# Designing a minibinder for a HotDog ACOT-type domain

How does a small helical protein grip a surface that mixes greasy side chains, charged groups and exposed backbone? Covering nonpolar atoms releases water, but covering a polar group carries a cost unless it finds a new partner. This site, spread over the helices, strands and loops of a HotDog ACOT-type domain-containing protein, poses both problems at once.

Target sequence: MTSTTTVPPIEARMAEIVFPNHTNHMGTLFGGQALAWMDKAAFLAASRYARRAVVTARSEQVDFKLPIRQGQMVETIARVVSVGRSSIKVEVELIAEDLLSGARELCTRGHFVMIALDADGKPTSVPPLSTDADRAESD

Starting binder, 74 residues: SEVDFDNMSEDEIVEYFENLLDKKGDYSEQQKEQFRKFLKKKVKDYKKYGKDVYESPKEFAEFIEMIMDYFLNN

A model of the two together, with the target as the first chain:
Amino acid sequence: MTSTTTVPPIEARMAEIVFPNHTNHMGTLFGGQALAWMDKAAFLAASRYARRAVVTARSEQVDFKLPIRQGQMVETIARVVSVGRSSIKVEVELIAEDLLSGARELCTRGHFVMIALDADGKPTSVPPLSTDADRAESD
Amino acid sequence: SEVDFDNMSEDEIVEYFENLLDKKGDYSEQQKEQFRKFLKKKVKDYKKYGKDVYESPKEFAEFIEMIMDYFLNN
Repeated sequence: MTSTTTVPPIEARMAEIVFPNHTNHMGTLFGGQALAWMDKAAFLAASRYARRAVVTARSEQVDFKLPIRQGQMVETIARVVSVGRSSIKVEVELIAEDLLSGARELCTRGHFVMIALDADGKPTSVPPLSTDADRAESD
Repeated sequence: SEVDFDNMSEDEIVEYFENLLDKKGDYSEQQKEQFRKFLKKKVKDYKKYGKDVYESPKEFAEFIEMIMDYFLNN
């Protein structure tokens, strides 16, 4: 039997189409909808990393760089970037893609601090963030 | 925070933040409904886990107000 090194997943990806009900009268994605998708992606990344229930404690540095428009695909990419004892910091990016041309642009980036919980609803330890014991300086 | 969320119902906390949102600007009914759905989820988490996740009601309020500020920027 071949043994494989099991590393917790550190990434989750979602894809959505921006429909008219997601946008203002100018056809631009509402910031609140963007945040809802980002929070969901952070939840997925943190849940899969910890294999525990998680909740969002706070969000940080959400930067709306470019508008996202009706008809674009939005790929939401959440990646675990640091961990504490029970906390998981997840960086989330919204990347808009033009479905016909394939052009992609980073439109929004933010960070979410997630807390892992045990069966009793109390904060619980998460695995340390490590991809290789021999590469201590890696991010 | 001036408000003690621990003595408020979920609906009372939601109404508190909805009133704050209305003071920050004119939002469409669609934006308000999206915020309400997001807020209800976070208020439920607060009531269930708050003392173990947030140090104080003030920290929860700061989280929600930060979310509201991001609503305002788009």

All structures and changes in binding described here are predictions, and none comes from measurement.

The starting binder meets the target mainly through helices 2 and 3 and the loop between them. A script chooses the mutations, and each variant is built on and compared with the best design so far, called the template. Target residues are always labelled as such; all others belong to the binder.

## 1. Q30G+D52L+I67V

What follows from Q30G+D52L+I67V, which alters both interface helices?

Result: Predicted binding is reduced, and the starting design remains the template. Originally, Q30 grazes target T23 and F30, D52 lies against target P123 and forms a salt bridge with target K122, and I67 touches target L35. The variant cannot be placed reliably on the target, so the responsible mutation is unknown.

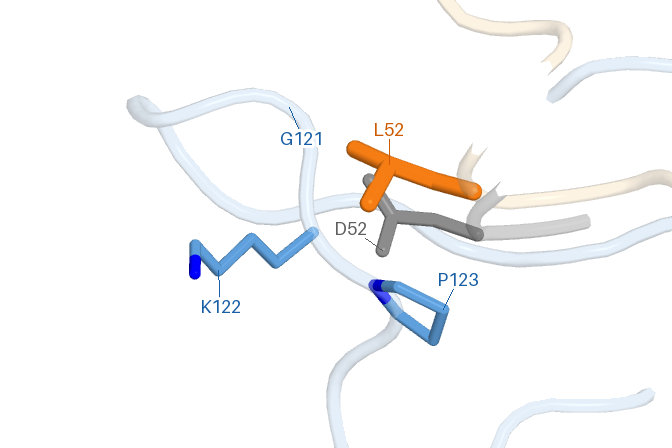
D52L beside target G121, K122 and P123, with the old side chain gray, the new one orange and target residues blue. Dashes in these pictures mark polar contacts in a single prediction; the text follows the consensus of the predictions, so the two can differ.

## 2. Q31E

Does it matter if Q31E turns an amide into an acid in helix 2?

Result: The calculation favors the variant, which becomes the template. Both side chains rest against target F30, and Y70 gains contact with target G31. Glutamate adds charge with little change in shape, but the contacts do not clearly explain the benefit.

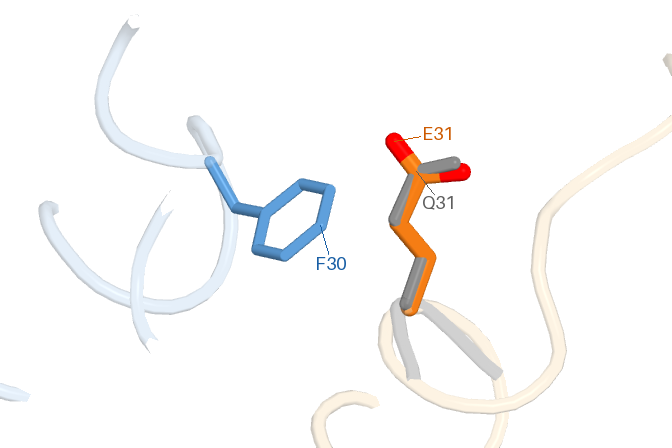
Q31E beside target F30.

## 3. I67Y

How does helix 3 respond to the aromatic ring of I67Y?

Result: I67Y is expected to reduce affinity and is dropped. Tyrosine keeps isoleucine's contact with target L35 and also reaches target G32, hydrogen bonding to its backbone. However, M66 loses target S59. The larger ring may shift the helix at a cost that the new bond cannot repay.

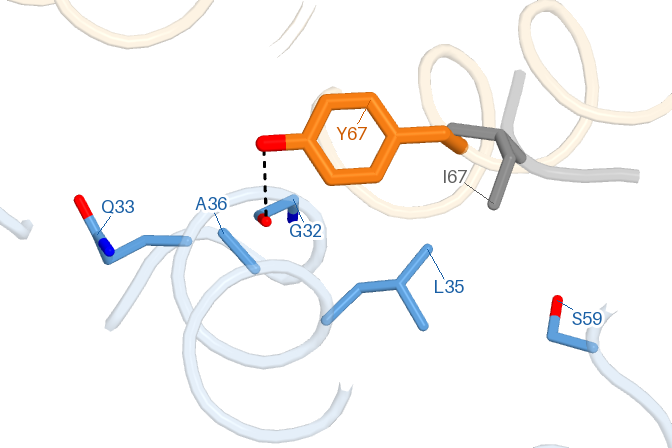
I67Y among target G32, Q33, L35, A36 and S59.

## 4. D52Y

What happens when D52Y exchanges a charge for a ring in helix 2?

Result: Predicted binding is essentially unchanged, so the template stays. The salt bridge to target K122 disappears, while tyrosine lies along target G121, K122 and P123. Y54 gains a hydrogen bond to the backbone of target A57, and V53 loses target I115. Broader coverage of the loop may compensate for the missing charge pair.

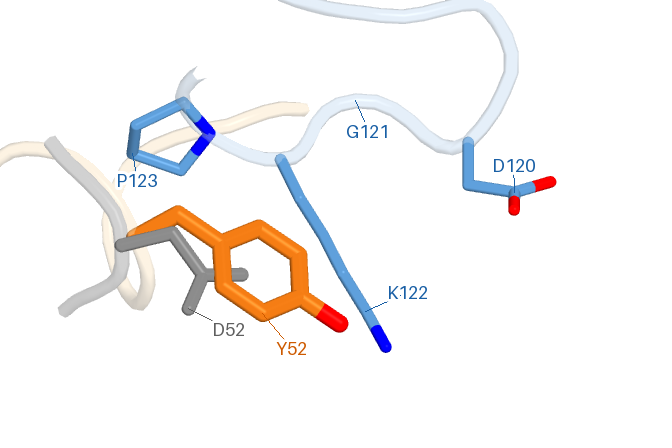
D52Y against the target loop from D120 to P123.

## 5. V53H

What does V53H do at the neighboring position?

Result: By the model, this variant is far less likely to bind, and it is discarded. Valine sits among target V55, A57 and I115, all nonpolar. With histidine, no dependable binding arrangement emerges. A larger, polar ring probably suits this greasy patch poorly.

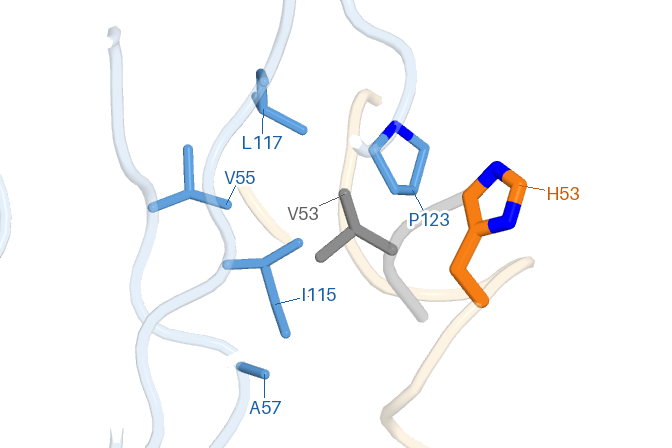
V53H near target V55, A57, I115, L117 and P123.

## 6. Y54D

How does Y54D fare in the loop between the interface helices?

Result: Predicted binding is sharply reduced, and the template is kept. Y54 lies against target A57 and hydrogen bonds to the backbone of target T56. With aspartate, the model finds no convincing complex. A short, charged side chain presumably cannot replace the ring's coverage of this strand.

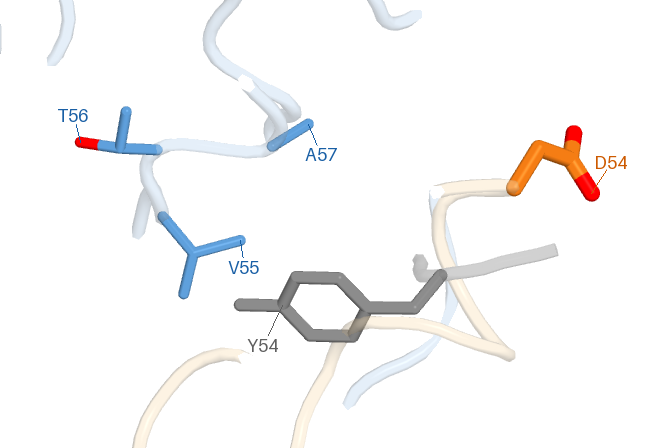
Y54D beside target V55, T56 and A57.

## 7. N74D

Does the binder's last residue respond to the charge added by N74D?

Result: The calculation shows no real preference, leaving the template in place. Asparagine touches target G31 and hydrogen bonds to the backbone of target L29, whereas aspartate makes no lasting contact. K42 also loses its hydrogen bond to target T56, and Y70 loses target G31. These interactions appear to contribute little here.

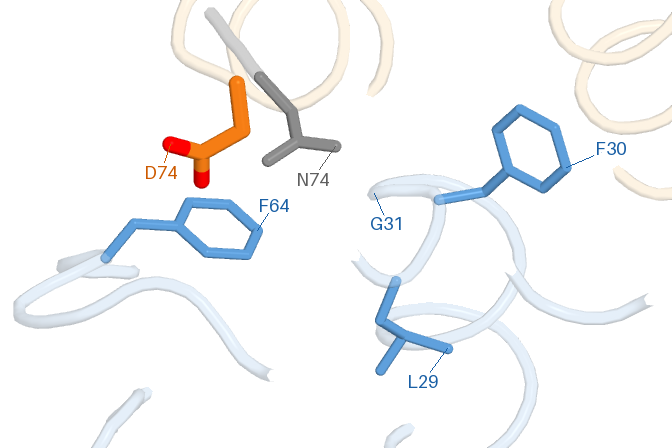
N74D near target L29, F30, G31 and F64.

## 8. E31Y

What comes of placing an aromatic ring in helix 2 with E31Y?

Result: The variant is disfavored by the calculation, so E31 stays. Glutamate rests against target F30, but tyrosine finds no steady partner, although Y54 gains a bond to the backbone of target A57. Losing the contact may explain the decline, and nearby aromatic rings do not necessarily stack.

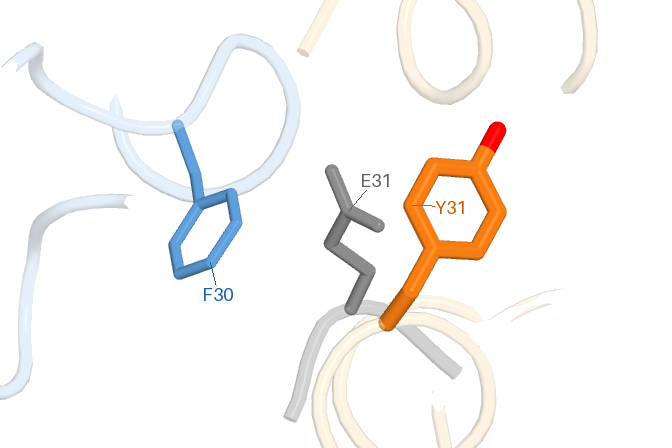
E31Y beside target F30.

## 9. D22N+Q30E+F63Y

What is the effect of D22N+Q30E+F63Y, with a mutation in each helix?

Result: The set is predicted to destabilize the complex and is not kept. Position 22 has no steady target contact in either form. E30 still touches target F30 but loses glutamine's hydrogen bond to the backbone of target N21. Y63 adds target S59 to phenylalanine's contacts with target T56 and R58, while Y70 loses target G31. The missing bond may matter, but its effect is not isolated.

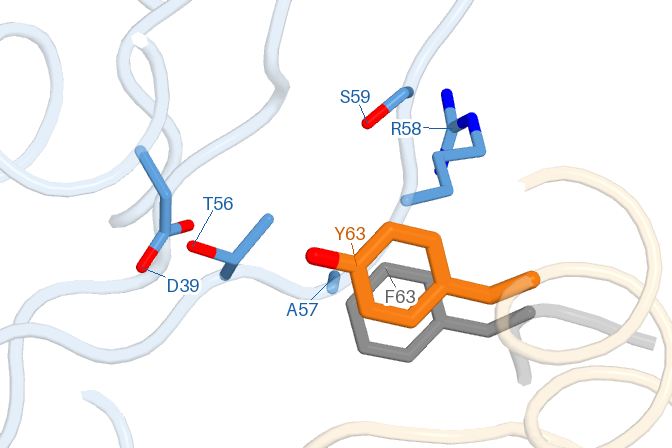
F63Y near target D39 and T56 to S59.

## 10. S28W+F38N+D52Y

How does S28W+F38N+D52Y compare with the template?

Result: Predicted binding is reduced, and the template stands. S28 only grazes target F30, while W28 reaches target H25. N38 gives up phenylalanine's contacts with target A36 and D39, and Y52 again trades its salt bridge for loop coverage. K42 loses its bond to target T56, and V53 loses target V55. Since D52Y alone is neutral, suspicion falls on the other mutations, perhaps the loss of nonpolar surface at 38.

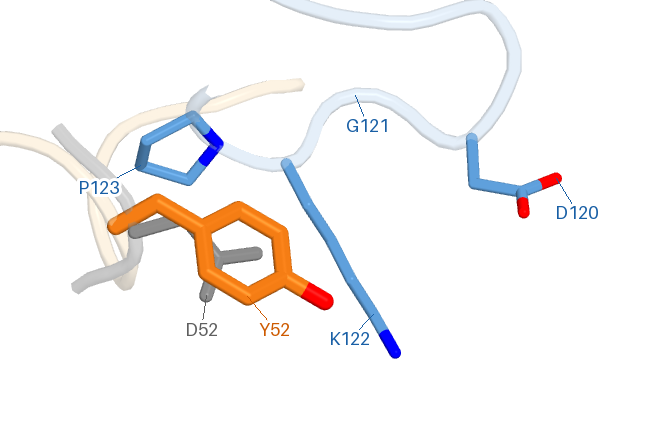
D52Y alongside target D120, G121, K122 and P123.

## 11. Q34V+F38L+Y70I

What happens when Q34V+F38L+Y70I puts branched aliphatic side chains on both interface helices?

Result: This combination is expected to enhance affinity greatly, and it becomes the template. V34 replaces glutamine's hydrogen bond to target Q33 with close contact to target F30 and Q33. L38 keeps target D39 and moves from target A36 to L35. I70 retains tyrosine's contacts with target G31, L35, V62 and F64. Compact nonpolar groups may fit this surface more snugly, though no single mutation can claim the gain.

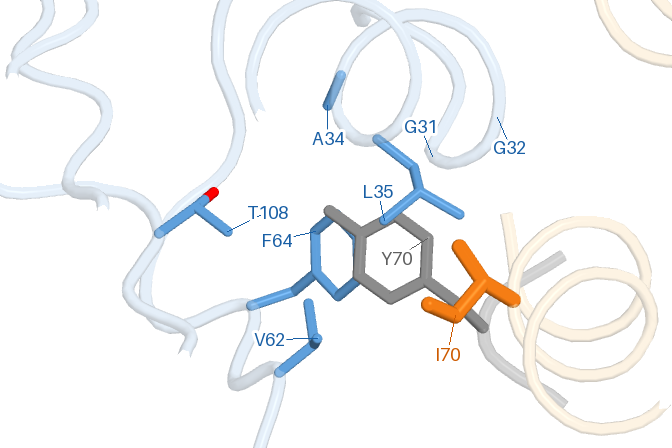
Y70I among target G31, G32, L35, V62 and F64.

## 12. K42W

What does K42W do in the middle of helix 2?

Result: A large destabilization of the complex is predicted, so K42 stays. Lysine forms a salt bridge with target D39 and a hydrogen bond to target T56, whereas tryptophan merely leans on that aspartate. V34 loses target F30, and I70 loses target G31. K41 now pairs with target D39, apparently without compensating, which suggests that the placement of the positive charge matters.

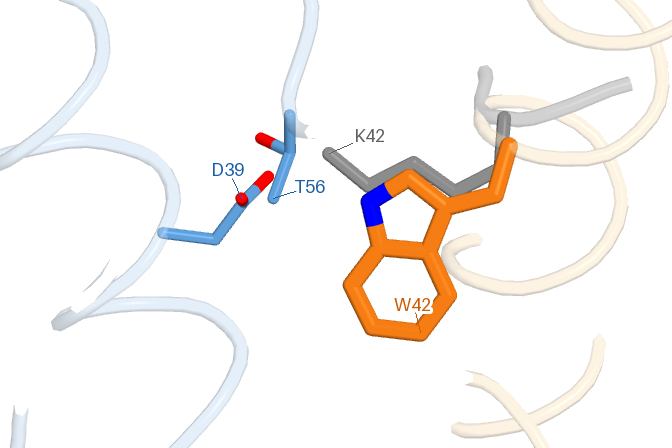
K42W beside target D39 and T56.

## 13. D52E+F63L+F71E

How does the model respond to D52E+F63L+F71E?

Result: It finds the variant less likely to bind, and the template is retained. E52 preserves aspartate's contacts, including the salt bridge to target K122. L63 keeps target R58 but loses target T56. E71, like phenylalanine, touches target G32 and adds a hydrogen bond to its backbone, while V34 loses target F30. Removing the rings may cost more than that bond returns.

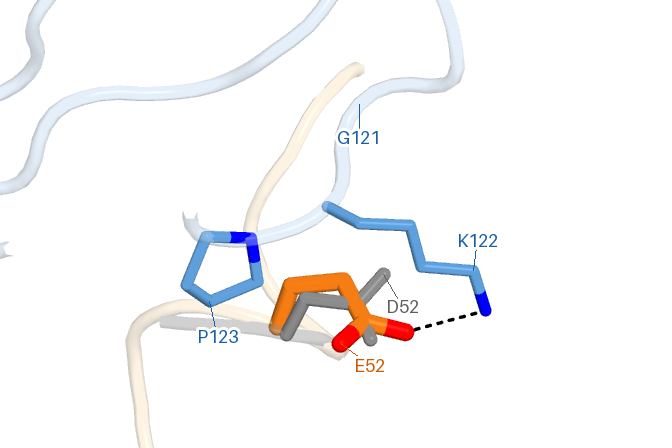
D52E beside target G121, K122 and P123.

## 14. E31Q+D45I+D52G

What follows when E31Q+D45I+D52G removes three acids from helix 2?

Result: Predicted binding falls steeply, and the set is dropped. Positions 31 and 45 still touch target F30 and V55, respectively. G52 loses the salt bridge and only brushes target P123, without the coverage that tyrosine offers. Q30 and V34 lose target F30, and L38 loses target L35. Both the reversal of Q31E and glycine's flexibility could contribute.

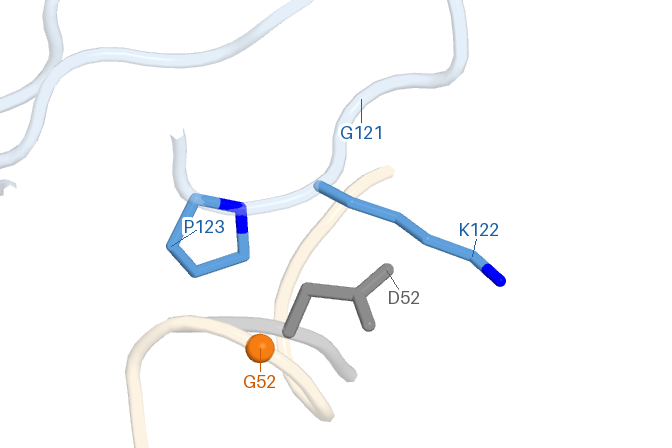
D52G beside target G121, K122 and P123.

## 15. Q30W+E31I+D45L

What does a more hydrophobic helix 2, through Q30W+E31I+D45L, bring?

Result: The calculation strongly disfavors it, so the template is unchanged. Positions 30 and 31 both keep target F30. W30 adds target N21 and H22, with a backbone hydrogen bond to the former, and I31 adds target G32. L45 touches target V55 as aspartate does, while V34 loses target F30. These mostly expanded contacts do not explain the decline.

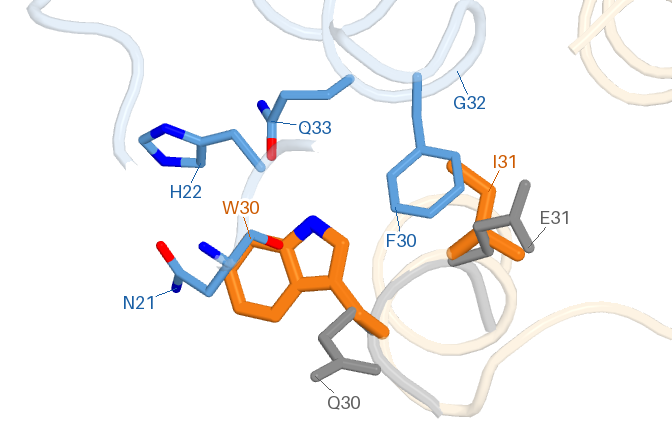
Q30W and E31I near target N21, H22, F30, G32 and Q33.

## 16. E31V+K41W+V53I

How does E31V+K41W+V53I, also within helix 2, fare?

Result: Expected affinity stays about level, and the template stays too. V31 keeps target F30, and W41 rests on target K40 and F43, where lysine only grazes target D39 and F43. I53 preserves valine's contacts with target V55, A57 and I115. Elsewhere, F71 gains target F30, while Q30 loses it and L38 loses target L35. Effects may cancel, but isoleucine seems acceptable at 53, and an acid is not indispensable at 31.

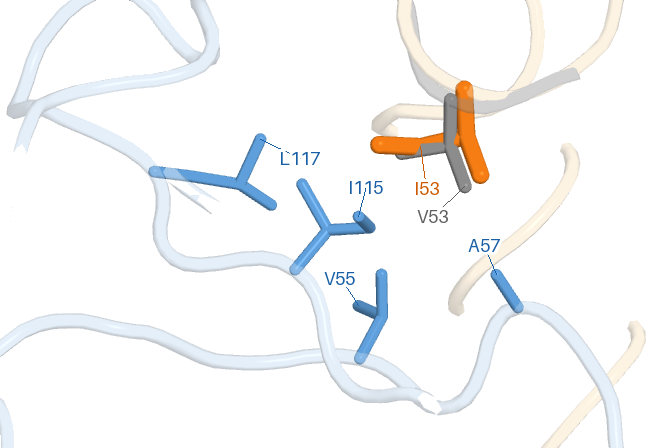
V53I among target V55, A57, I115 and L117.

## 17. D45Y+Y49W+F71H

What is the effect of the rings introduced by D45Y+Y49W+F71H?

Result: The variant is predicted to destabilize the complex severely and is set aside. Y45 keeps target V55, and W49 keeps target V55, L117 and G121. H71 retains target G32, bonds to its backbone and adds target F30. However, L38 loses target L35 and D39, and K42 loses its bond to target T56. Added bulk at 45 and 49 may displace the middle of helix 2.

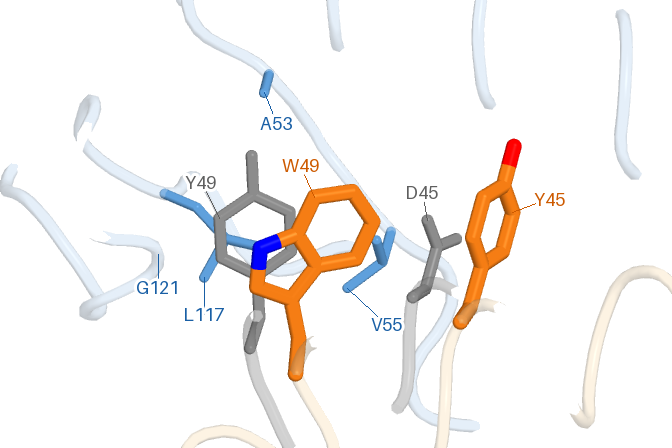
Y49W and D45Y near target A53, V55, L117 and G121.

## 18. E31L+K41L+F63L

What happens with leucine at three positions, in E31L+K41L+F63L?

Result: Predicted binding is greatly reduced, and none is carried forward. L31 keeps target F30, L41 loses lysine's faint contacts, and L63 again keeps target R58 but loses target T56. Q30 and V34 leave target F30, and L38 leaves target L35. Both variants containing F63L decline, hinting that the ring matters, although it is never changed alone.

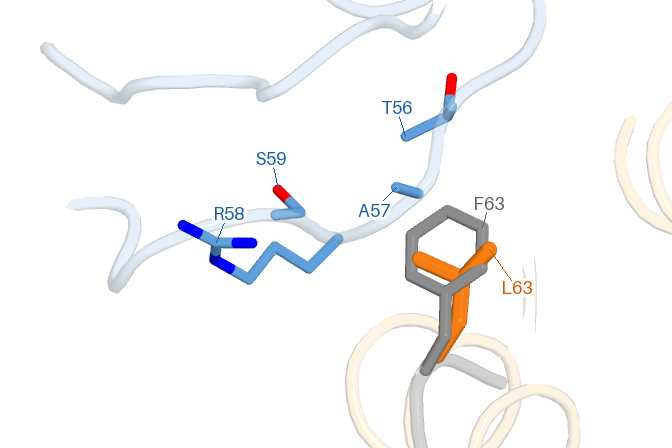
F63L beside target T56, A57, R58 and S59.

## 19. E31Q+V34N+M66D

How do the polar side chains of E31Q+V34N+M66D perform?

Result: By the model, binding is much less likely, so the template holds. Q31 keeps target F30, but N34 only skims target F30 and Q33, which valine touches firmly. D66 weakens methionine's contact with target S59, D52 loses target P123, and I70 loses target G31. Lost nonpolar contact plausibly adds to the cost of reversing Q31E.

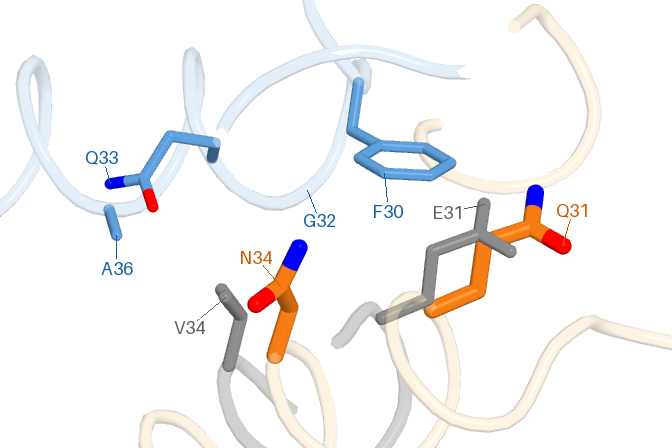
V34N and E31Q near target F30, G32, Q33 and A36.

## What this target wants from a binder

The best design is variant 11, carrying Q31E+Q34V+F38L+Y70I. Its predicted binding is far better than that of the start, and its interface is modelled with confidence.

Final sequence: SEVDFDNMSEDEIVEYFENLLDKKGDYSEQEKEVFRKLLKKKVKDYKKYGKDVYESPKEFAEFIEMIMDIFLNN

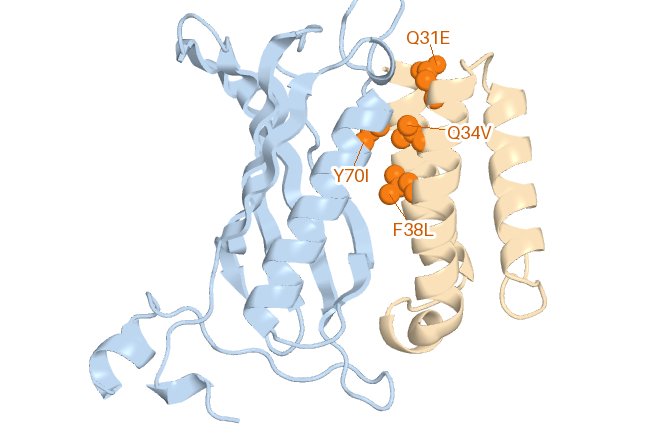
The final complex, with the target pale blue, the binder pale orange and side chains that differ from the start as orange spheres.

The predictions favor compact nonpolar side chains at 34, 38 and 70, supported as a group, against target F30, L35, V62 and F64. At 67, beside target L35, they prefer isoleucine to tyrosine. At 31, glutamate outperforms glutamine and tyrosine.

Along the target strands, the model favors valine, or possibly isoleucine, at 53 for the patch of target V55, A57 and I115, with tyrosine at 54. Evidence for keeping Y49, F63 and M66 comes only from combined mutations. The charged contact with the clearest support is K42 with target D39. Position 52 accepts either aspartate or tyrosine against the target loop, and position 74 either asparagine or aspartate.

The calculations argue most clearly against histidine at 53, aspartate at 54 and tryptophan at 42. They also caution against adding bulk merely to gain contacts, since a new hydrogen bond or a larger footprint often accompanies weaker predicted binding.